Interviewer: Which surface does this nanobody cover on its target, a thioredoxin from the Bacteroidota/Chlorobiota group?

Target: MKNFRDLKNSNTPLLVDFWADWCQPCKMMQPILKEVKHHFGDKVNIIKVNVDKNQVAAGRYMIQNIPTIMIFKNGNTVFKQAGVMQSASLINELNKHIL

Starting binder: QVQLVESGGGLVQAGGSLRLSCAASGIISSILYMGWYRQAPGKERELVAGITISSGKTYYADSVKGRFTISRDNAKNTVYLQMNSLKPEDTAVYYCAAAAGYYTLRWYWGQGTQVTVSS

Designer: Mostly loops, around the target's Trp22, Asp52 and Gln64 to Ile66, plus nearby helical residues. Both chains are numbered sequentially, without an antibody scheme. All structures and outcomes here are computed, and none has been tested experimentally.

Interviewer: Each step mutates the parent, the best binder so far. What comes of p.Tyr59Val in CDR2 with p.Tyr102Phe and p.Leu105Phe in CDR3?

Designer: Predicted affinity decreases sharply. In the parent, Tyr59 rests against the target's Asp21 and Trp22, Tyr102 grazes target Pro25, and Leu105 lies against target Trp22, Cys23 and Pro25. The variant cannot be placed reliably, and no single mutation can be blamed.

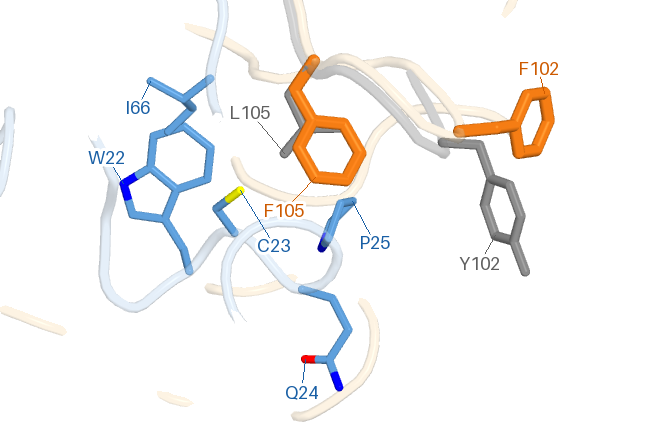
Mutations p.Leu105Phe and p.Tyr102Phe, with old side chains gray, new ones orange, and target residues, including Trp22, Pro25 and Ile66, blue. These views use one predicted model apiece and draw its polar contacts as dashes; the text follows the consensus of the predictions, so the two can differ.

Interviewer: And p.Tyr59Arg, p.Leu105Ile and p.Arg106Asp?

Designer: They are predicted to impair binding severely. The Tyr59 ring goes, the branching changes where Leu105 makes a backbone hydrogen bond to target Ile66, and a charge reverses beside target Gln64 and Asn65. No dependable structure shows which matters.

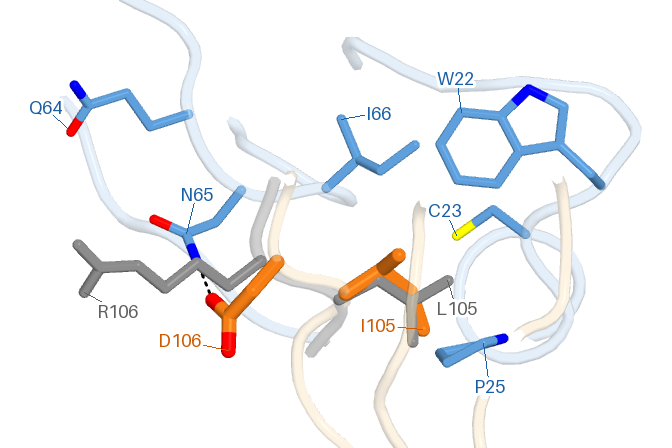
Mutations p.Leu105Ile and p.Arg106Asp near target Trp22, Pro25 and Gln64 to Ile66.

Interviewer: What about p.Tyr59Val alone?

Designer: The modelled interaction gets much weaker, and the binder's placement becomes uncertain. Valine is probably too short to cover target Asp21 and Trp22 as the ring does.

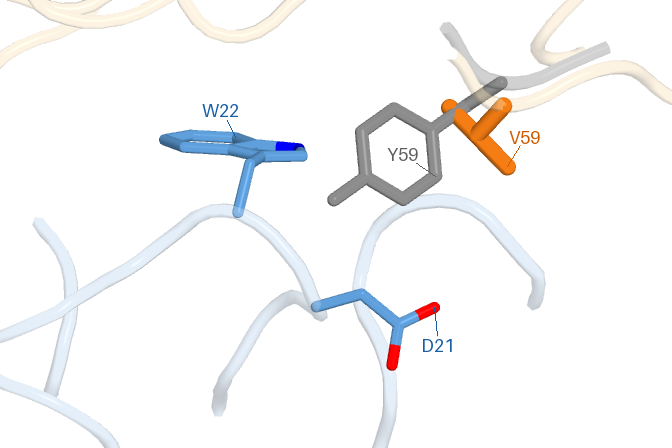
Mutation p.Tyr59Val beside target Asp21 and Trp22.

Interviewer: How do p.Leu32Glu in CDR1 and p.Tyr103Phe and p.Trp107Pro in CDR3 fare?

Designer: They are predicted to destabilize the complex greatly, leaving no clear pose. The parent's Leu32 has no consistent contact and Tyr103 only brushes the target, but Trp107 presses on target Trp22 and pairs backbones with target Gln64. Proline lacks both the ring and a backbone NH, making it a plausible suspect.

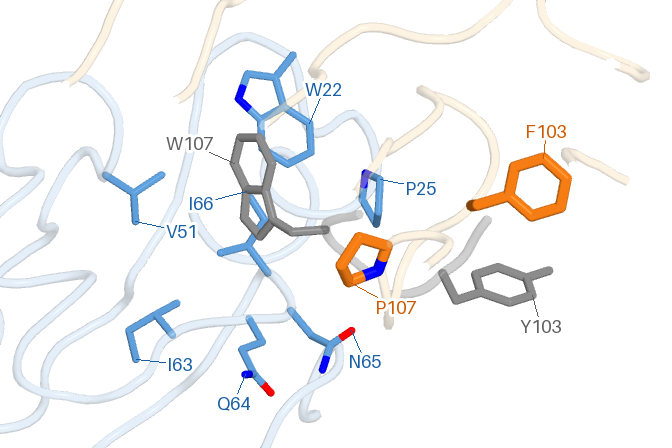
Mutations p.Trp107Pro and p.Tyr103Phe with target Trp22, Pro25 and Gln64.

Interviewer: And p.Tyr33Leu in CDR1, with p.Tyr59Phe and p.Trp107Phe?

Designer: Predicted affinity decreases. All three original rings touch target Trp22, so its surroundings change in several places at once. The new contacts are uncertain, and this step cannot separate the effects.

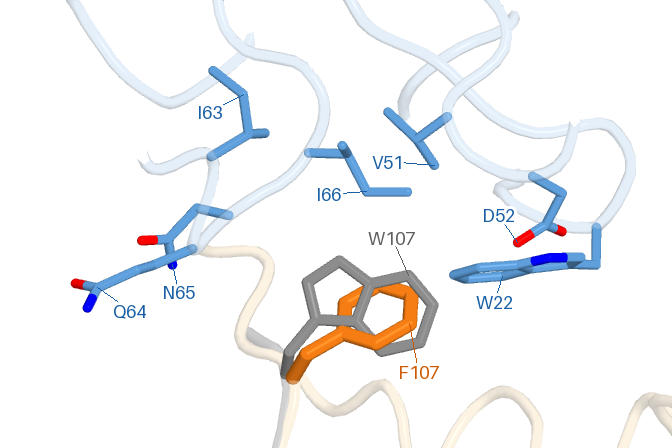
Mutation p.Trp107Phe, overlaid on the parent's pose, near target Trp22, Val51 and Ile66.

Interviewer: What does p.Thr52Tyr do in CDR2?

Designer: It is predicted to impair binding badly. The binder's small Thr52 sits against target Trp22, and tyrosine may not fit there, though there is no trustworthy pose to confirm crowding.

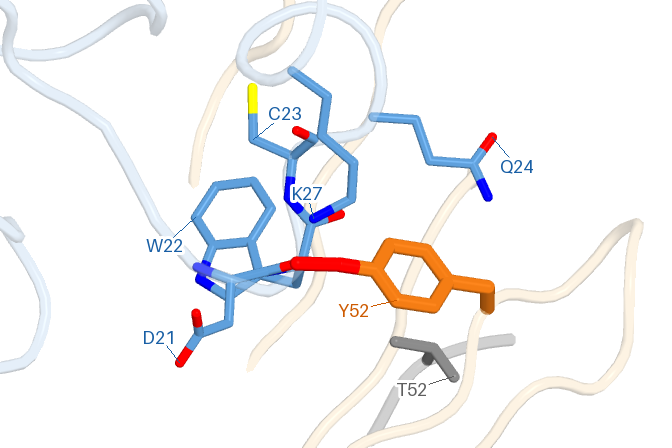
Mutation p.Thr52Tyr beside target Asp21 to Gln24 and Lys27.

Interviewer: What of p.Tyr33Pro, p.Tyr59Leu and p.Arg106Ala?

Designer: The modelled interaction gets far weaker, with no settled arrangement. Two rings flanking target Trp22 disappear, which probably costs more than trimming the lightly engaged Arg106. Proline may also distort CDR1.

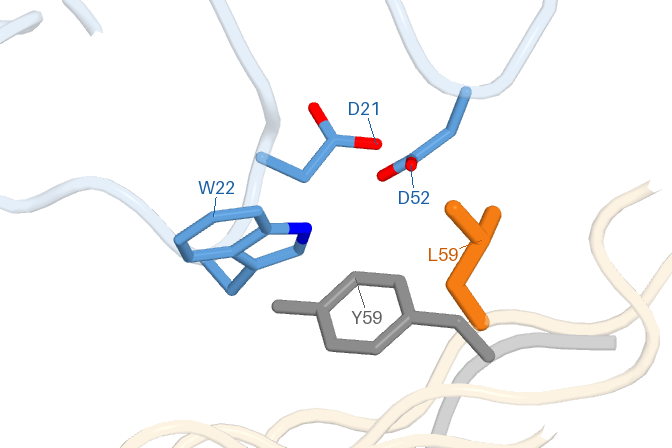
Mutation p.Tyr59Leu with target Asp21, Trp22 and Asp52.

Interviewer: And p.Trp107Phe by itself?

Designer: Predicted affinity increases greatly, and this becomes the parent. Phe107 keeps the contact with target Trp22 and the backbone bond to target Gln64, but now nestles against target Val51 and Ile66 instead of Gln64. The smaller, wholly nonpolar ring seems to suit that hydrophobic patch. The earlier loss in combination therefore probably involves the accompanying mutations at binder positions 33 and 59.

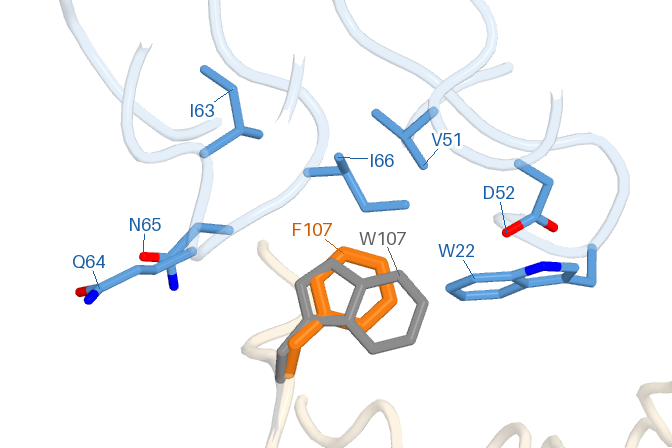
Mutation p.Trp107Phe among target Trp22, Val51, Gln64 and Ile66.

Interviewer: On that parent, what follows from p.Tyr59Ser, p.Ala99Gly and p.Tyr102Trp?

Designer: They are predicted to destabilize the complex markedly. Ser59 loses the hold on target Asp21 and Trp22, and Gly99 in CDR3 only skims that tryptophan, where alanine sat snugly. Trp102 grazes target Pro25 as before. Thinner cover around target Trp22 is the likely cause.

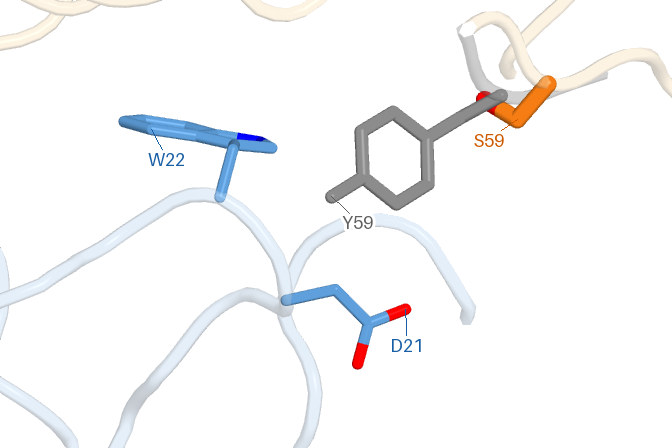
Mutation p.Tyr59Ser beside target Asp21 and Trp22.

Interviewer: How about p.Leu32Tyr, p.Tyr102Ser and p.Thr104Ser?

Designer: Together they are predicted to improve binding, and all three carry forward. Tyr32 reaches target Trp22 and hydrogen bonds to its backbone and that of target Gln24. Ser104 trades threonine's packing against target Asn65 and Gly83 for a hydrogen bond to Asn65, while Ser102 stays marginal. The binder's Tyr103 gains a backbone bond to target Val84, though Leu105 leaves target Trp22. The added bonds may explain the gain, but the credit belongs to the set.

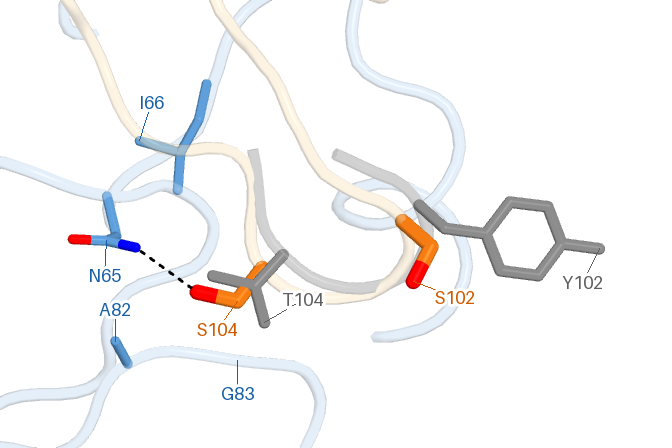
Mutations p.Thr104Ser and p.Tyr102Ser with target Asn65, Ile66, Ala82 and Gly83.

Interviewer: What happens with p.Tyr33Val?

Designer: Predicted affinity decreases steeply, and the binder has no reliable position. A short, branched side chain presumably cannot replace the broad ring against target Trp22.

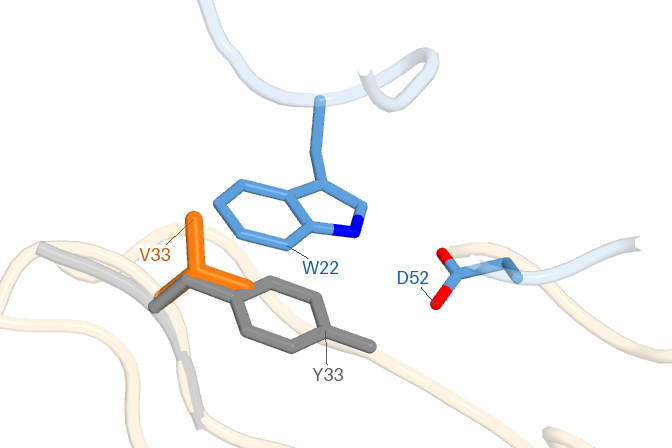
Mutation p.Tyr33Val, overlaid on the parent's pose, with target Trp22 and Asp52.

Interviewer: And p.Tyr32Asp, p.Ser102Lys and p.Tyr103Pro?

Designer: The modelled interaction gets much weaker. None of the new residues holds a contact, so Tyr32's bonds vanish along with Tyr103's backbone pairing and its packing against target Met28 and Val84. The binder shifts, and its framework Arg45 loses a hydrogen bond to target Gln55. Proline may disrupt CDR3, but its effect is not isolated.

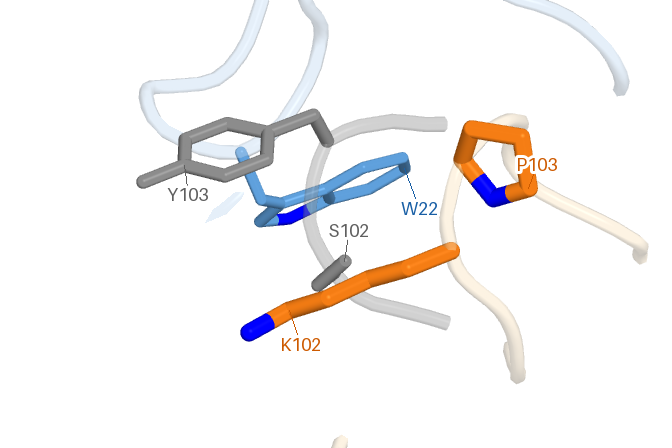
Mutations p.Tyr103Pro and p.Ser102Lys with target Trp22, the parent overlaid on the new pose.

Interviewer: What about p.Tyr32Trp, p.Thr52Ile and p.Phe107Trp?

Designer: They are predicted to impair binding heavily. Trp32 still bonds to the backbone of target Trp22, and Ile52 still touches that residue. Trp107, however, gives up target Val51 and Ile66, and undoing that earlier gain probably contributes.

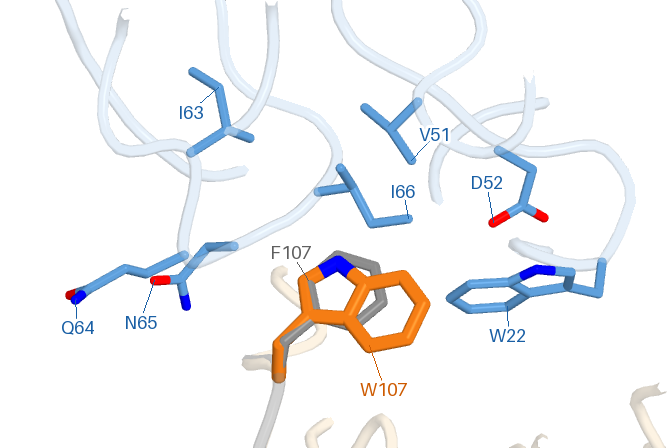
Mutation p.Phe107Trp among target Trp22, Val51, Gln64 and Ile66.

Interviewer: And p.Tyr33Phe?

Designer: It is predicted to destabilize the complex greatly. Only a hydroxyl is removed, yet the ring now meets target Val56 and Gly59 instead of Trp22. The binder's Tyr32 and Arg45 lose hydrogen bonds to target Trp22 and Gln55, and its Tyr37 stops packing against target Asp52. The hydroxyl may help orient the binder, although the parent's contacts do not show how.

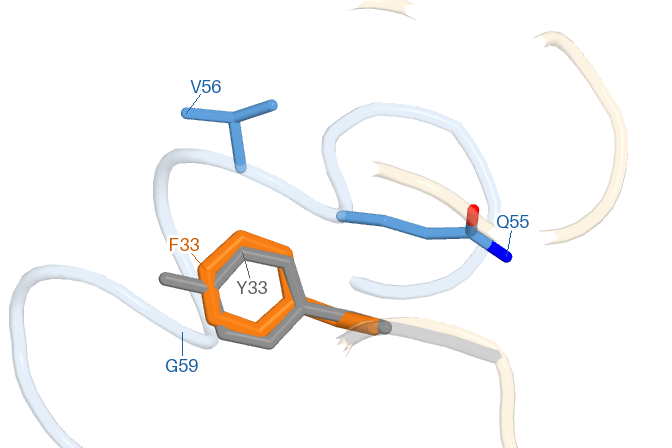
Mutation p.Tyr33Phe with target Gln55, Val56 and Gly59, the parent overlaid on the new pose.

Interviewer: What does p.Tyr32Glu do?

Designer: Predicted affinity is essentially unchanged, and the parent stays. Glu32 keeps none of tyrosine's contacts, while Leu105 regains target Trp22. Either that compensates, or Tyr32's hydrogen bonds add little, as is common when water can supply the same bonds.

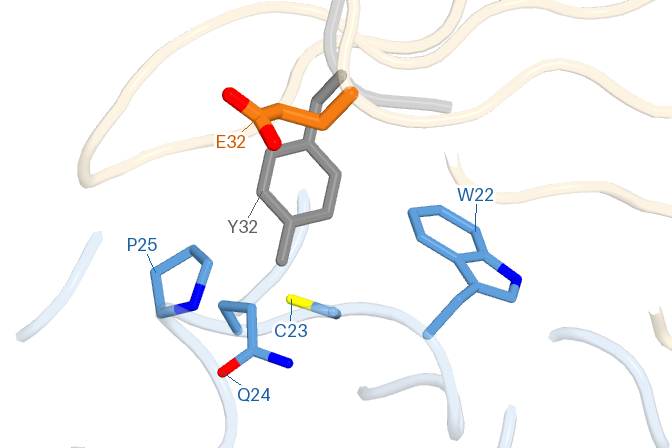
Mutation p.Tyr32Glu near target Trp22 to Pro25.

Interviewer: And p.Tyr59Met, p.Arg106Gln and p.Phe107Thr?

Designer: The modelled interaction gets far weaker. Met59 keeps target Trp22 but loses Asp21, and Gln106 touches target Asn65 as arginine does. Thr107 adds a hydrogen bond to the backbone of target Gln64 but no longer covers target Trp22, Val51 or Ile66. The extra bond apparently cannot repay the lost packing.

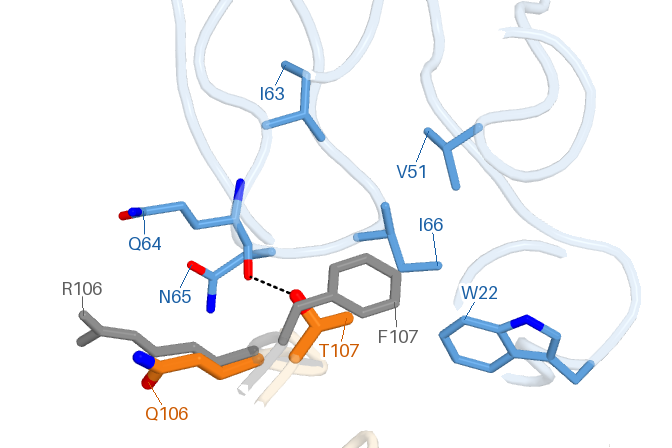
Mutations p.Phe107Thr and p.Arg106Gln with target Trp22, Val51 and Gln64 to Ile66.

Interviewer: Which design is best overall?

Designer: The one carrying p.Leu32Tyr, p.Tyr102Ser, p.Thr104Ser and p.Trp107Phe. Its predicted binding is far stronger than the starting binder's, and its interface is modelled with confidence.

Its sequence: QVQLVESGGGLVQAGGSLRLSCAASGIISSIYYMGWYRQAPGKERELVAGITISSGKTYYADSVKGRFTISRDNAKNTVYLQMNSLKPEDTAVYYCAAAAGSYSLRFYWGQGTQVTVSS

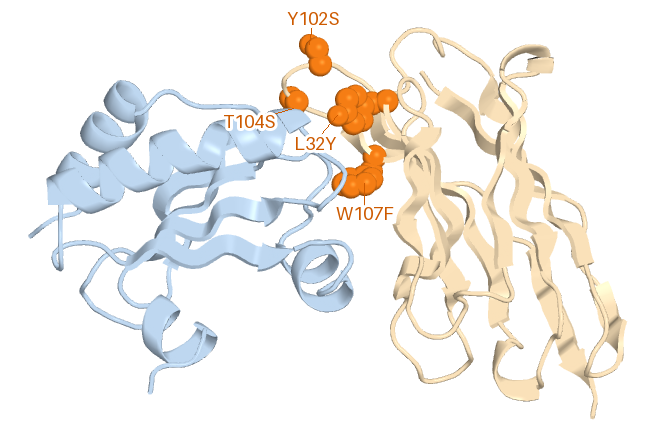
The final complex, with the target pale blue, the binder pale orange and the mutated side chains as orange spheres.

Interviewer: So what does this target want from a binder?

Designer: The predictions favor enclosing target Trp22 with tyrosines at binder positions 33 and 59 and the compact Thr52 and Ala99. At binder position 107 they favor phenylalanine, which also reaches target Val51 and Ile66. The backbones of binder residues 103, 105 and 107 pair with target Val84, Ile66 and Gln64, respectively, while framework Tyr37 and Arg45 hydrogen bond to target Asp52 and Gln55. Binder position 32 is more forgiving, accepting tyrosine or glutamate.

In the binder, the predictions argue against shrinking Tyr33 or Tyr59, removing even the hydroxyl of Tyr33, putting a bulky ring at 52, or restoring tryptophan at 107. Prolines at contact positions and threonine at 107 also look unfavorable, though they appear only alongside other mutations.